The target was a CRP-like cAMP-binding protein from Dinghuibacter silviterrae.

Target sequence: MSPGLKLLLTEKVVRIELEKGELLLTAGMPCHHVYYIVDGFLRCYFIKNGNEVTAWMKMENDIATAVLSYYGKLPNEYYIQALRGSVLYAISESDLEHACELYPEFYKIRVKLMEFYYCEAYQRIHGLLSMNAADRHSHFKEHWPSLYKIIPQRYIASMLGLARETITRRRKQLR

Starting minibinder: RRLLFASFEDFRLVLRFFFALLFEEDDDGDEDEKREAFSLVLDFFDDDDVEAFLAFARAYLDAPPSERRDVVRRFRRRR

Co-folded model of the target and the binder:
Amino acid sequence: MSPGLKLLLTEKVVRIELEKGELLLTAGMPCHHVYYIVDGFLRCYFIKNGNEVTAWMKMENDIATAVLSYYGKLPNEYYIQALRGSVLYAISESDLEHACELYPEFYKIRVKLMEFYYCEAYQRIHGLLSMNAADRHSHFKEHWPSLYKIIPQRYIASMLGLARETITRRRKQLR
Amino acid sequence: RRLLFASFEDFRLVLRFFFALLFEEDDDGDEDEKREAFSLVLDFFDDDDVEAFLAFARAYLDAPPSERRDVVRRFRRRR
Repeated sequence: MSPGLKLLLTEKVVRIELEKGELLLTAGMPCHHVYYIVDGFLRCYFIKNGNEVTAWMKMENDIATAVLSYYGKLPNEYYIQALRGSVLYAISESDLEHACELYPEFYKIRVKLMEFYYCEAYQRIHGLLSMNAADRHSHFKEHWPSLYKIIPQRYIASMLGLARETITRRRKQLR
Repeated sequence: RRLLFASFEDFRLVLRFFFALLFEEDDDGDEDEKREAFSLVLDFFDDDDVEAFLAFARAYLDAPPSERRDVVRRFRRRR
């Protein structure tokens, strides 16, 4: 590891603690940070016709941000909420760019991480276009077993485009 | 066949390893060993054998600090 890169990142990263239910980001607030989840459980959602629609949920050892605001520079419509007590490392977009300007090898890591998350997002789109509700549920359980075990049923329904009761019955059938 | 990049559990292991090298303070840690381990992260992102790297990352994280230099050296020799 480049000693300079490690030192720079350690200086720029901010440790954030969230209580259960606490909002890290609300609609209308631009997102200028990327978050590493050291410990905890976050979800991202937006409001449609008065209802919460879950966009994603992430557990420890994952990276989170409001993608359309952070990367796309679109007005933010998303909420990021801790579903349990959480510890995050936060770094701003400008500090990440500065680190990459000083240590260009860091761009390679960022590109590979973005490629993974791009493929993950595309797989979700593919599932919405090509699978029925039951197959999406089975596919999620198969490929994200750790996350599946801890997600409350109502958030699974919203995230996969299913009624909550349907997921409850499906879990019993898959058990 | 789904590609290795679709495995969330394996990806989380890589992230855990990477951030352990960046932010975990360890008085018994060997800075040269950490420098060598980080260079292997960079090499991994150049299309190295994913299964071998995942095994290495697991072995490194499970090893006590005094054994981590040997874990790094063994993995470098297989390259």

All structures and binding effects described here were computed, not measured, and experiments might show otherwise.

The first variant changed L to M at position 22, in the binder's first helix, where leucine lay against target M1 and L9. The mutation was predicted to strengthen binding and was carried forward. Methionine kept those neighbors and also reached target F106, probably because its longer, flexible chain fitted further into this nonpolar patch.

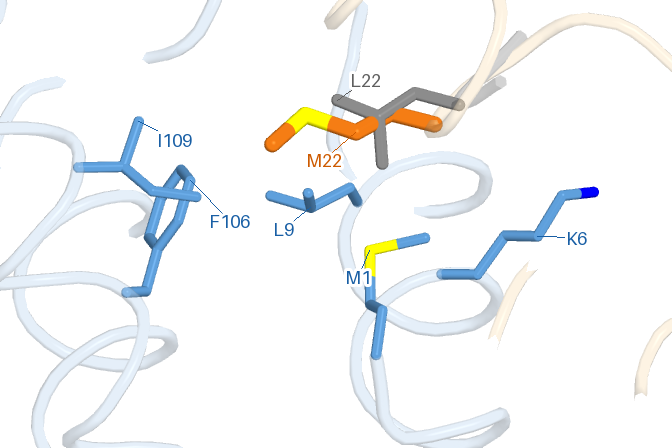
L to M at position 22 near target M1, L9 and F106, with the old side chain gray, the new one orange and the target's residues blue. In every panel, a dashed line is a polar contact in that particular model; the description keeps to bonds found in a majority of the models.

The next variant combined F to Y at position 8, E to R at 9, F to M at 11 and E to K at 24. On the target, binder F8 had touched M59 and W144, E9 had hydrogen-bonded to S146, F11 had covered L113, F116 and Y117, and E24 had grazed K6. The modelled interaction was essentially unaffected, and the mutations were not kept. Binder Y8 added a hydrogen bond to target D62, R9 lost steady contact, and positions 11 and 24 kept their neighbors. Gains and losses may have cancelled.

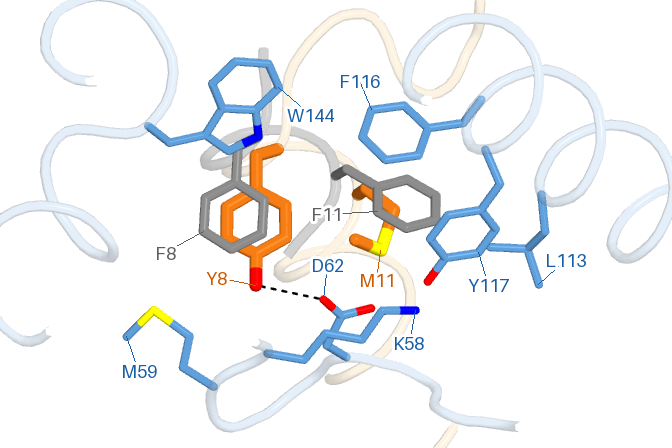
F to Y at position 8 and F to M at 11, near target M59, D62, L113, F116, Y117 and W144.

In the binder's second helix, D to N at position 46 replaced an aspartate that formed a salt bridge with target K108. The predicted affinity trailed that of the best design so far. Asparagine hardly touched the lysine. Since the two side chains are similar in size, the lost negative charge was the likely cause.

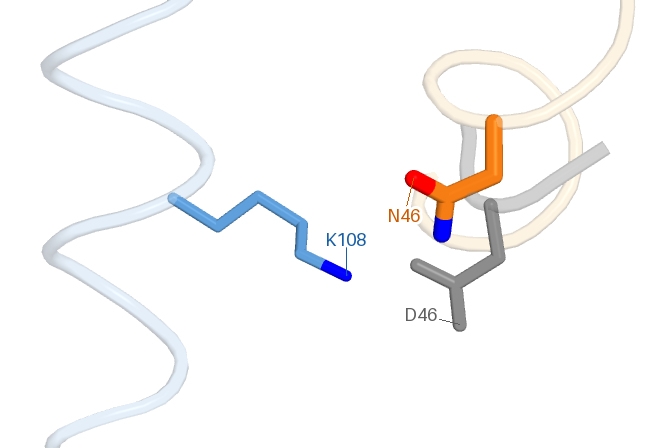
D to N at position 46, beside target K108.

Another variant carried R to Q at position 16, E to D at 24, R to S at 35 and D to V at 46. The original residues had respectively rested on target N61, grazed K6, made a backbone hydrogen bond with M1 and paired with K108. Introduced together, the mutations severely compromised predicted affinity. No reliable bound arrangement emerged, so the damage could not be traced to any one of them.

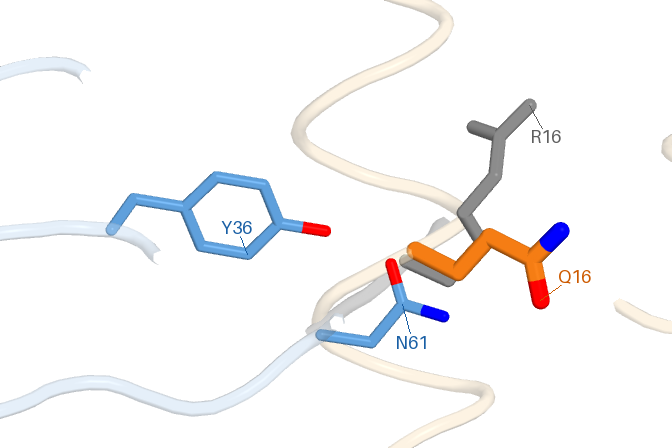
R to Q at position 16, near target Y36 and N61.

The mutations E to Q at position 31 and D to S at 46 replaced the binder's salt-bridge partners for target K6 and K108. Their computed effect was to weaken binding. Both neutral replacements only brushed the lysines. This fitted a preference for negative charge at position 46, although the contribution of position 31 was not isolated.

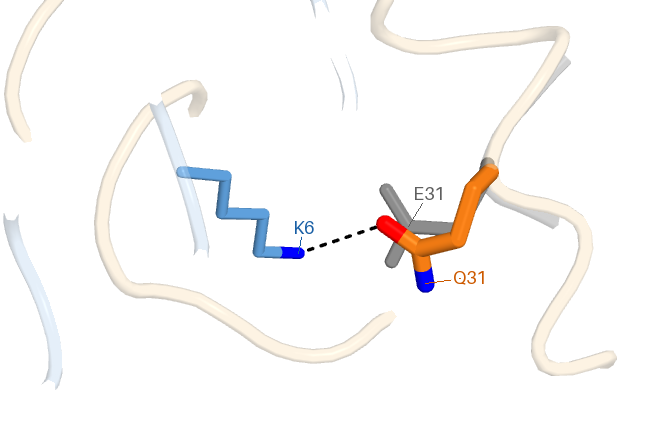
E to Q at position 31, beside target K6.

With F to I at position 11, the binder gave up a ring that lay on target L113, F116 and Y117. The predicted interaction was little changed, and the best design so far stayed as it was. Isoleucine held on to L113 and F116 but lost Y117, suggesting that a smaller nonpolar side chain could serve here.

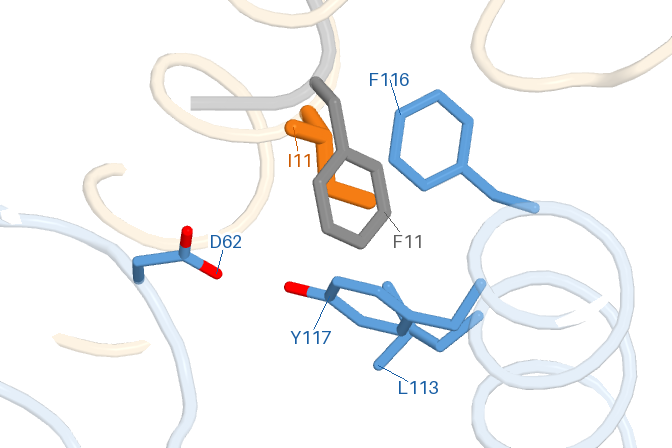
F to I at position 11, near target D62, L113, F116 and Y117.

The mutation R to I at position 16 removed the arginine resting on target N61. Predicted affinity fell far short of the best design so far, and the binder had no dependable placement. A branched, nonpolar side chain may suit this polar loop poorly. However, the earlier variant containing glutamine here had also lost its placement, so arginine's length or charge may have mattered. Its modest contact did not explain so large an effect.

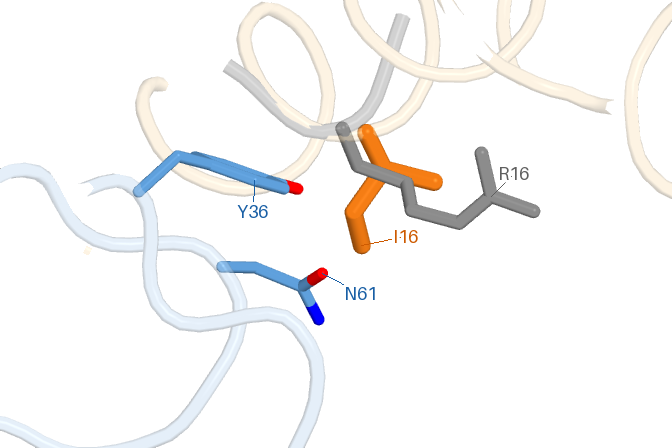
R to I at position 16, near target Y36 and N61.

The next variant paired R to K at position 2 with L to F at 15. Binder R2 had formed a salt bridge with target E115, while L15 sat among target N61, D62, I63 and L113. With these mutations, modelled affinity was compromised. The lysine made no steady contact, and the phenylalanine traded N61 and D62 for Y36 and Y117. Either the missing salt bridge or a bulky ring in a partly polar site could have been responsible.

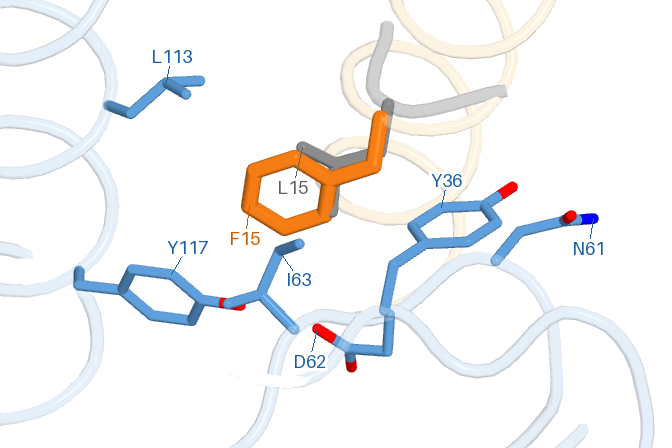
L to F at position 15, among target Y36, N61, D62, I63, L113 and Y117.

The mutations F to L at position 11 and L to N at 15 altered residues a helical turn apart. The phenylalanine had touched target L113, F116 and Y117, and the leucine N61, D62, I63 and L113. The pair was predicted to strengthen binding, and both were carried forward. Binder L11 lay on target F116, Y117 and E120. Binder N15 touched target Y36 and I63 and hydrogen-bonded to Y117 and the backbone of N61. Its amide plausibly satisfied polar groups that leucine could not, though neither mutation was tested alone.

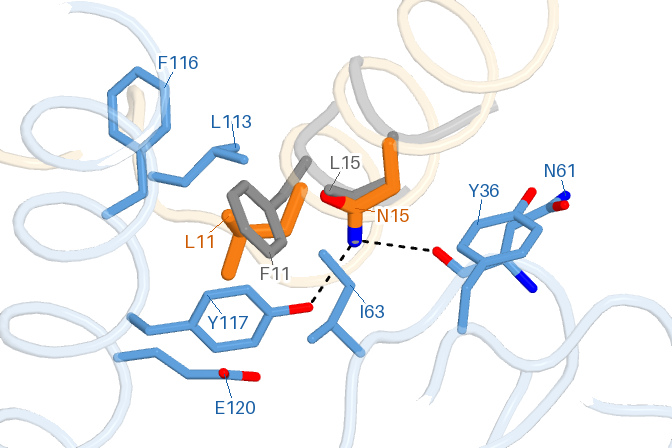
L to N at position 15 and F to L at 11, near target Y36, N61, I63, Y117 and E120.

A further variant combined A to N at position 6 with L to F at 11. The alanine had touched target F116, and the leucine F116, Y117 and E120. The modelled interaction suffered greatly. Binder N6 made no steady contact, F11 kept the leucine's neighbors, and N15 lost touch with target Y36. A polar residue may have been unwelcome beside F116, or the restored ring may have disturbed N15, but the contacts did not account for the size of the decline.

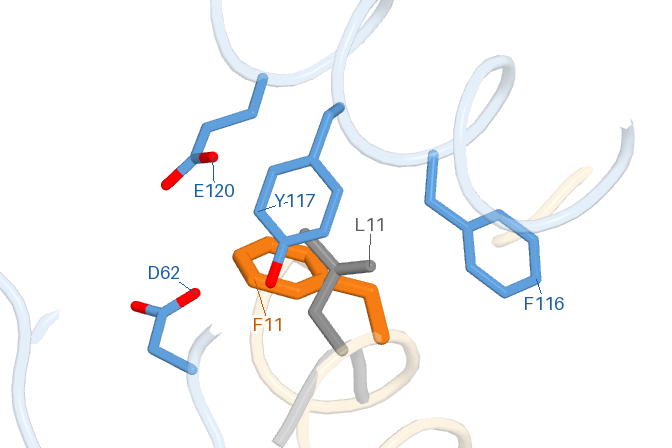
L to F at position 11, near target D62, F116, Y117 and E120.

Next came F to Q at position 5, F to L at 8, L to M at 21 and R to Y at 35. Binder F8 had lain against target M59, W144 and L147, and R35 against M1, with a backbone hydrogen bond. Binder F5 had only skimmed target F116, and L21 target M1 and K6. The predicted affinity was below that of the best design so far. Binder L8 touched target E120 and W144, the other replacements made only marginal contact, and the salt bridge from binder E31 to target K6 disappeared. A looser hold around target M1 and K6 was one possible cause.

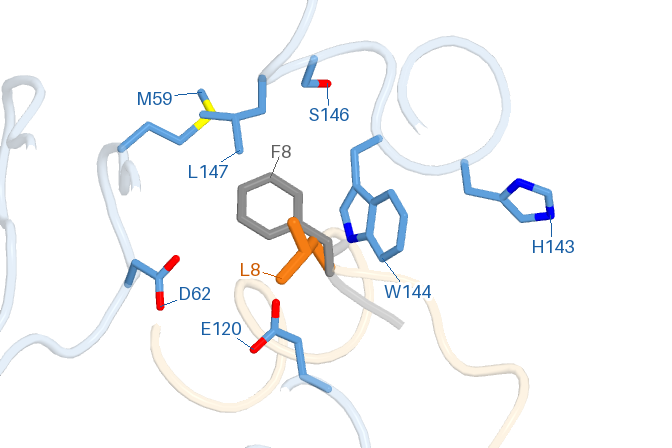
F to L at position 8, near target M59, E120, W144 and L147.

In the binder's third helix, V to E at position 50 replaced a valine touching target F116. Predicted affinity was roughly conserved, and the mutation was not adopted. Glutamate stayed against F116 and added a salt bridge to target K112. The new pairing may have been offset by the cost of stripping water from the charges, or by packing lost at binder F8 and L42.

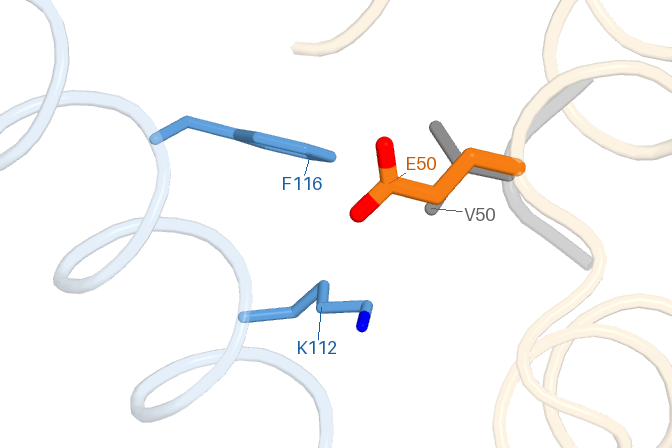
V to E at position 50, beside target K112 and F116.

The mutation F to H at position 38 changed a ring that contacted target M1, E105 and I109. Its predicted effect was to weaken binding. Histidine hydrogen-bonded to the backbone of M1 and still touched I109, but lost E105, while binder L42 slipped away from I109. In this setting, the hydrogen bond apparently did not repay the lost packing.

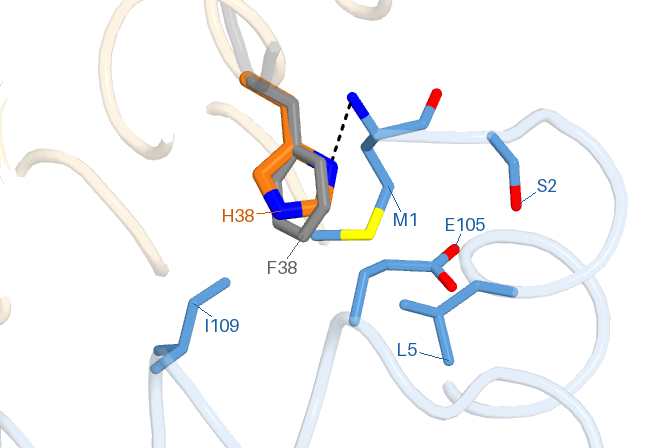
F to H at position 38, near target M1, E105 and I109.

With L to E at position 21, the binder lost a leucine that made only glancing contact with target M1 and K6. The computed interaction suffered. Glutamate was just as peripheral, but binder F38 and L42 both lost contacts with the target. The effect was probably indirect, perhaps a shift in the binder's second helix.

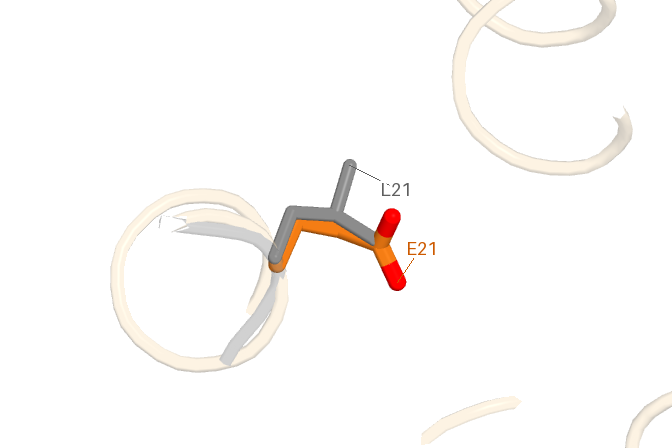
L to E at position 21, with no target residue close enough to be drawn.

Another variant joined F to K at position 8, N to F at 15, F to R at 18 and F to L at 23. On the target, binder F8 had touched M59, W144 and L147, N15 had hydrogen-bonded to N61 and Y117, F18 had rested on I109, and F23 had covered L9, T10, V13 and Y89. Predicted affinity lagged far behind the best design so far, with no credible bound structure. Placing charges against nonpolar surfaces and removing the asparagine's hydrogen bonds were both plausible causes.

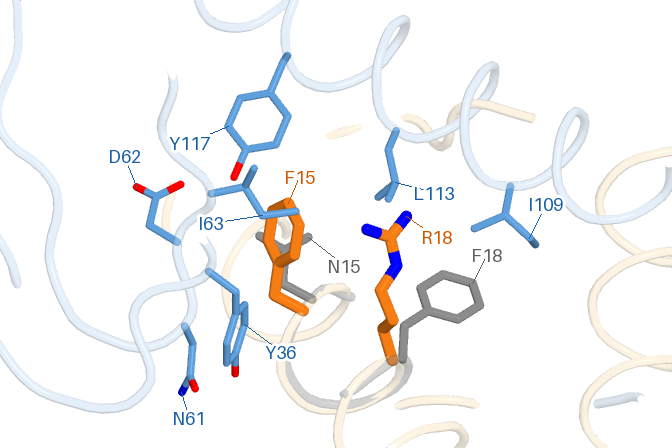
N to F at position 15 and F to R at 18, laid onto the earlier design's pose near target Y36, N61, I109 and Y117.

The next variant brought together F to P at position 8, M to Y at 22, F to H at 38 and S to D at 39. Binder F8 had contacted target M59, W144 and L147, M22 target M1, L9 and F106, and F38 target M1, E105 and I109. Binder S39 had no steady partner. Modelled affinity improved, and all four mutations were carried forward. Binder P8 retained target W144, and Y22 kept the methionine's neighbors while its backbone hydrogen-bonded to target T10. Binder H38 touched target M1 and I109, D39 hydrogen-bonded to the backbone of M1, and E25 gained a salt bridge to target K6. Since histidine alone had been unfavorable, its companions probably outweighed its cost or changed its setting.

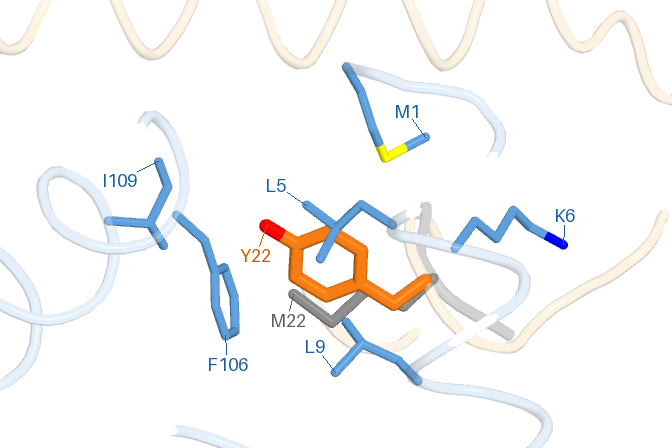
M to Y at position 22, among target M1, L5, K6, L9, F106 and I109.

The mutation F to D at position 19 replaced a ring lying on target Y36, V38 and Y89. It was predicted to weaken binding drastically, and no trustworthy complex was obtained. A short, charged side chain probably could neither cover this hydrophobic patch nor tolerate burial against it.

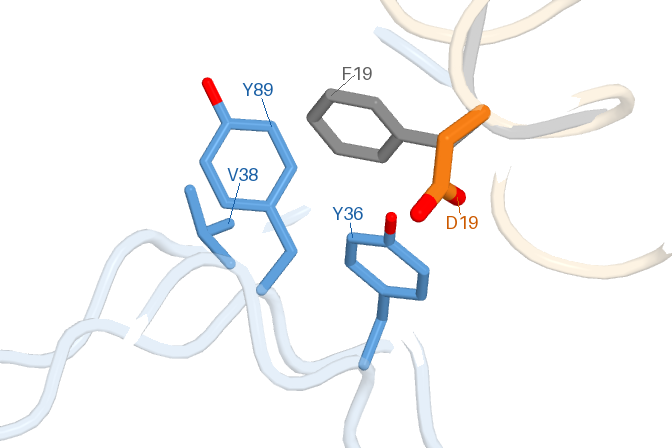
F to D at position 19, laid onto the earlier design's pose near target Y36, V38 and Y89.

The best design overall was therefore the variant carrying P8, L11, N15, Y22, H38 and D39. Its interface was modelled with confidence, and it was predicted to bind far better than the starting design.

Final sequence: RRLLFASPEDLRLVNRFFFALYFEEDDDGDEDEKREAHDLVLDFFDDDDVEAFLAFARAYLDAPPSERRDVVRRFRRRR

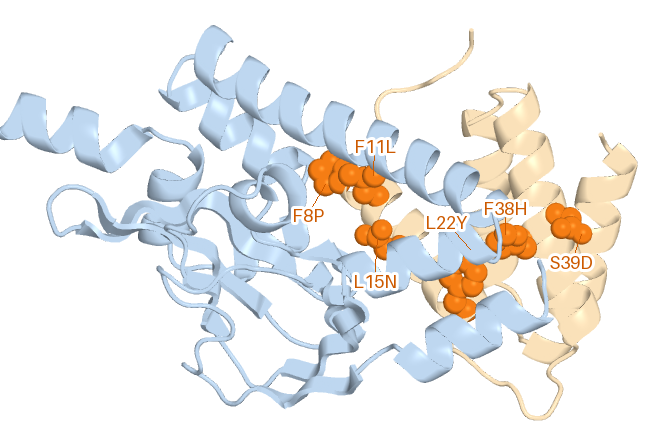
The whole final complex, with the target pale blue, the binder pale orange and the side chains that differ from the start as orange spheres.

For this target, the predictions favored a largely hydrophobic first helix with well-placed polar residues. Binder F19 covered target Y36, V38 and Y89, flanked by F18 and F23, which were changed only as part of a larger set. Position 22 suited a long or aromatic side chain reaching target M1, L9 and F106. Arginine was preferred at 16 beside target N61, and a hydrogen-bonding asparagine at 15 was favored together with leucine at 11. In the second helix, the predictions favored a negative charge at 46 facing target K108, while H38 and D39 near target M1 were supported only in combination with P8 and Y22.

The changes to avoid, on the same computed evidence, were an acidic residue at 19 or 21, loss of the arginine at 16, a neutral residue at 46 and histidine at 38 on its own. An added salt bridge or hydrogen bond was not enough to improve predicted binding when nearby packing was lost.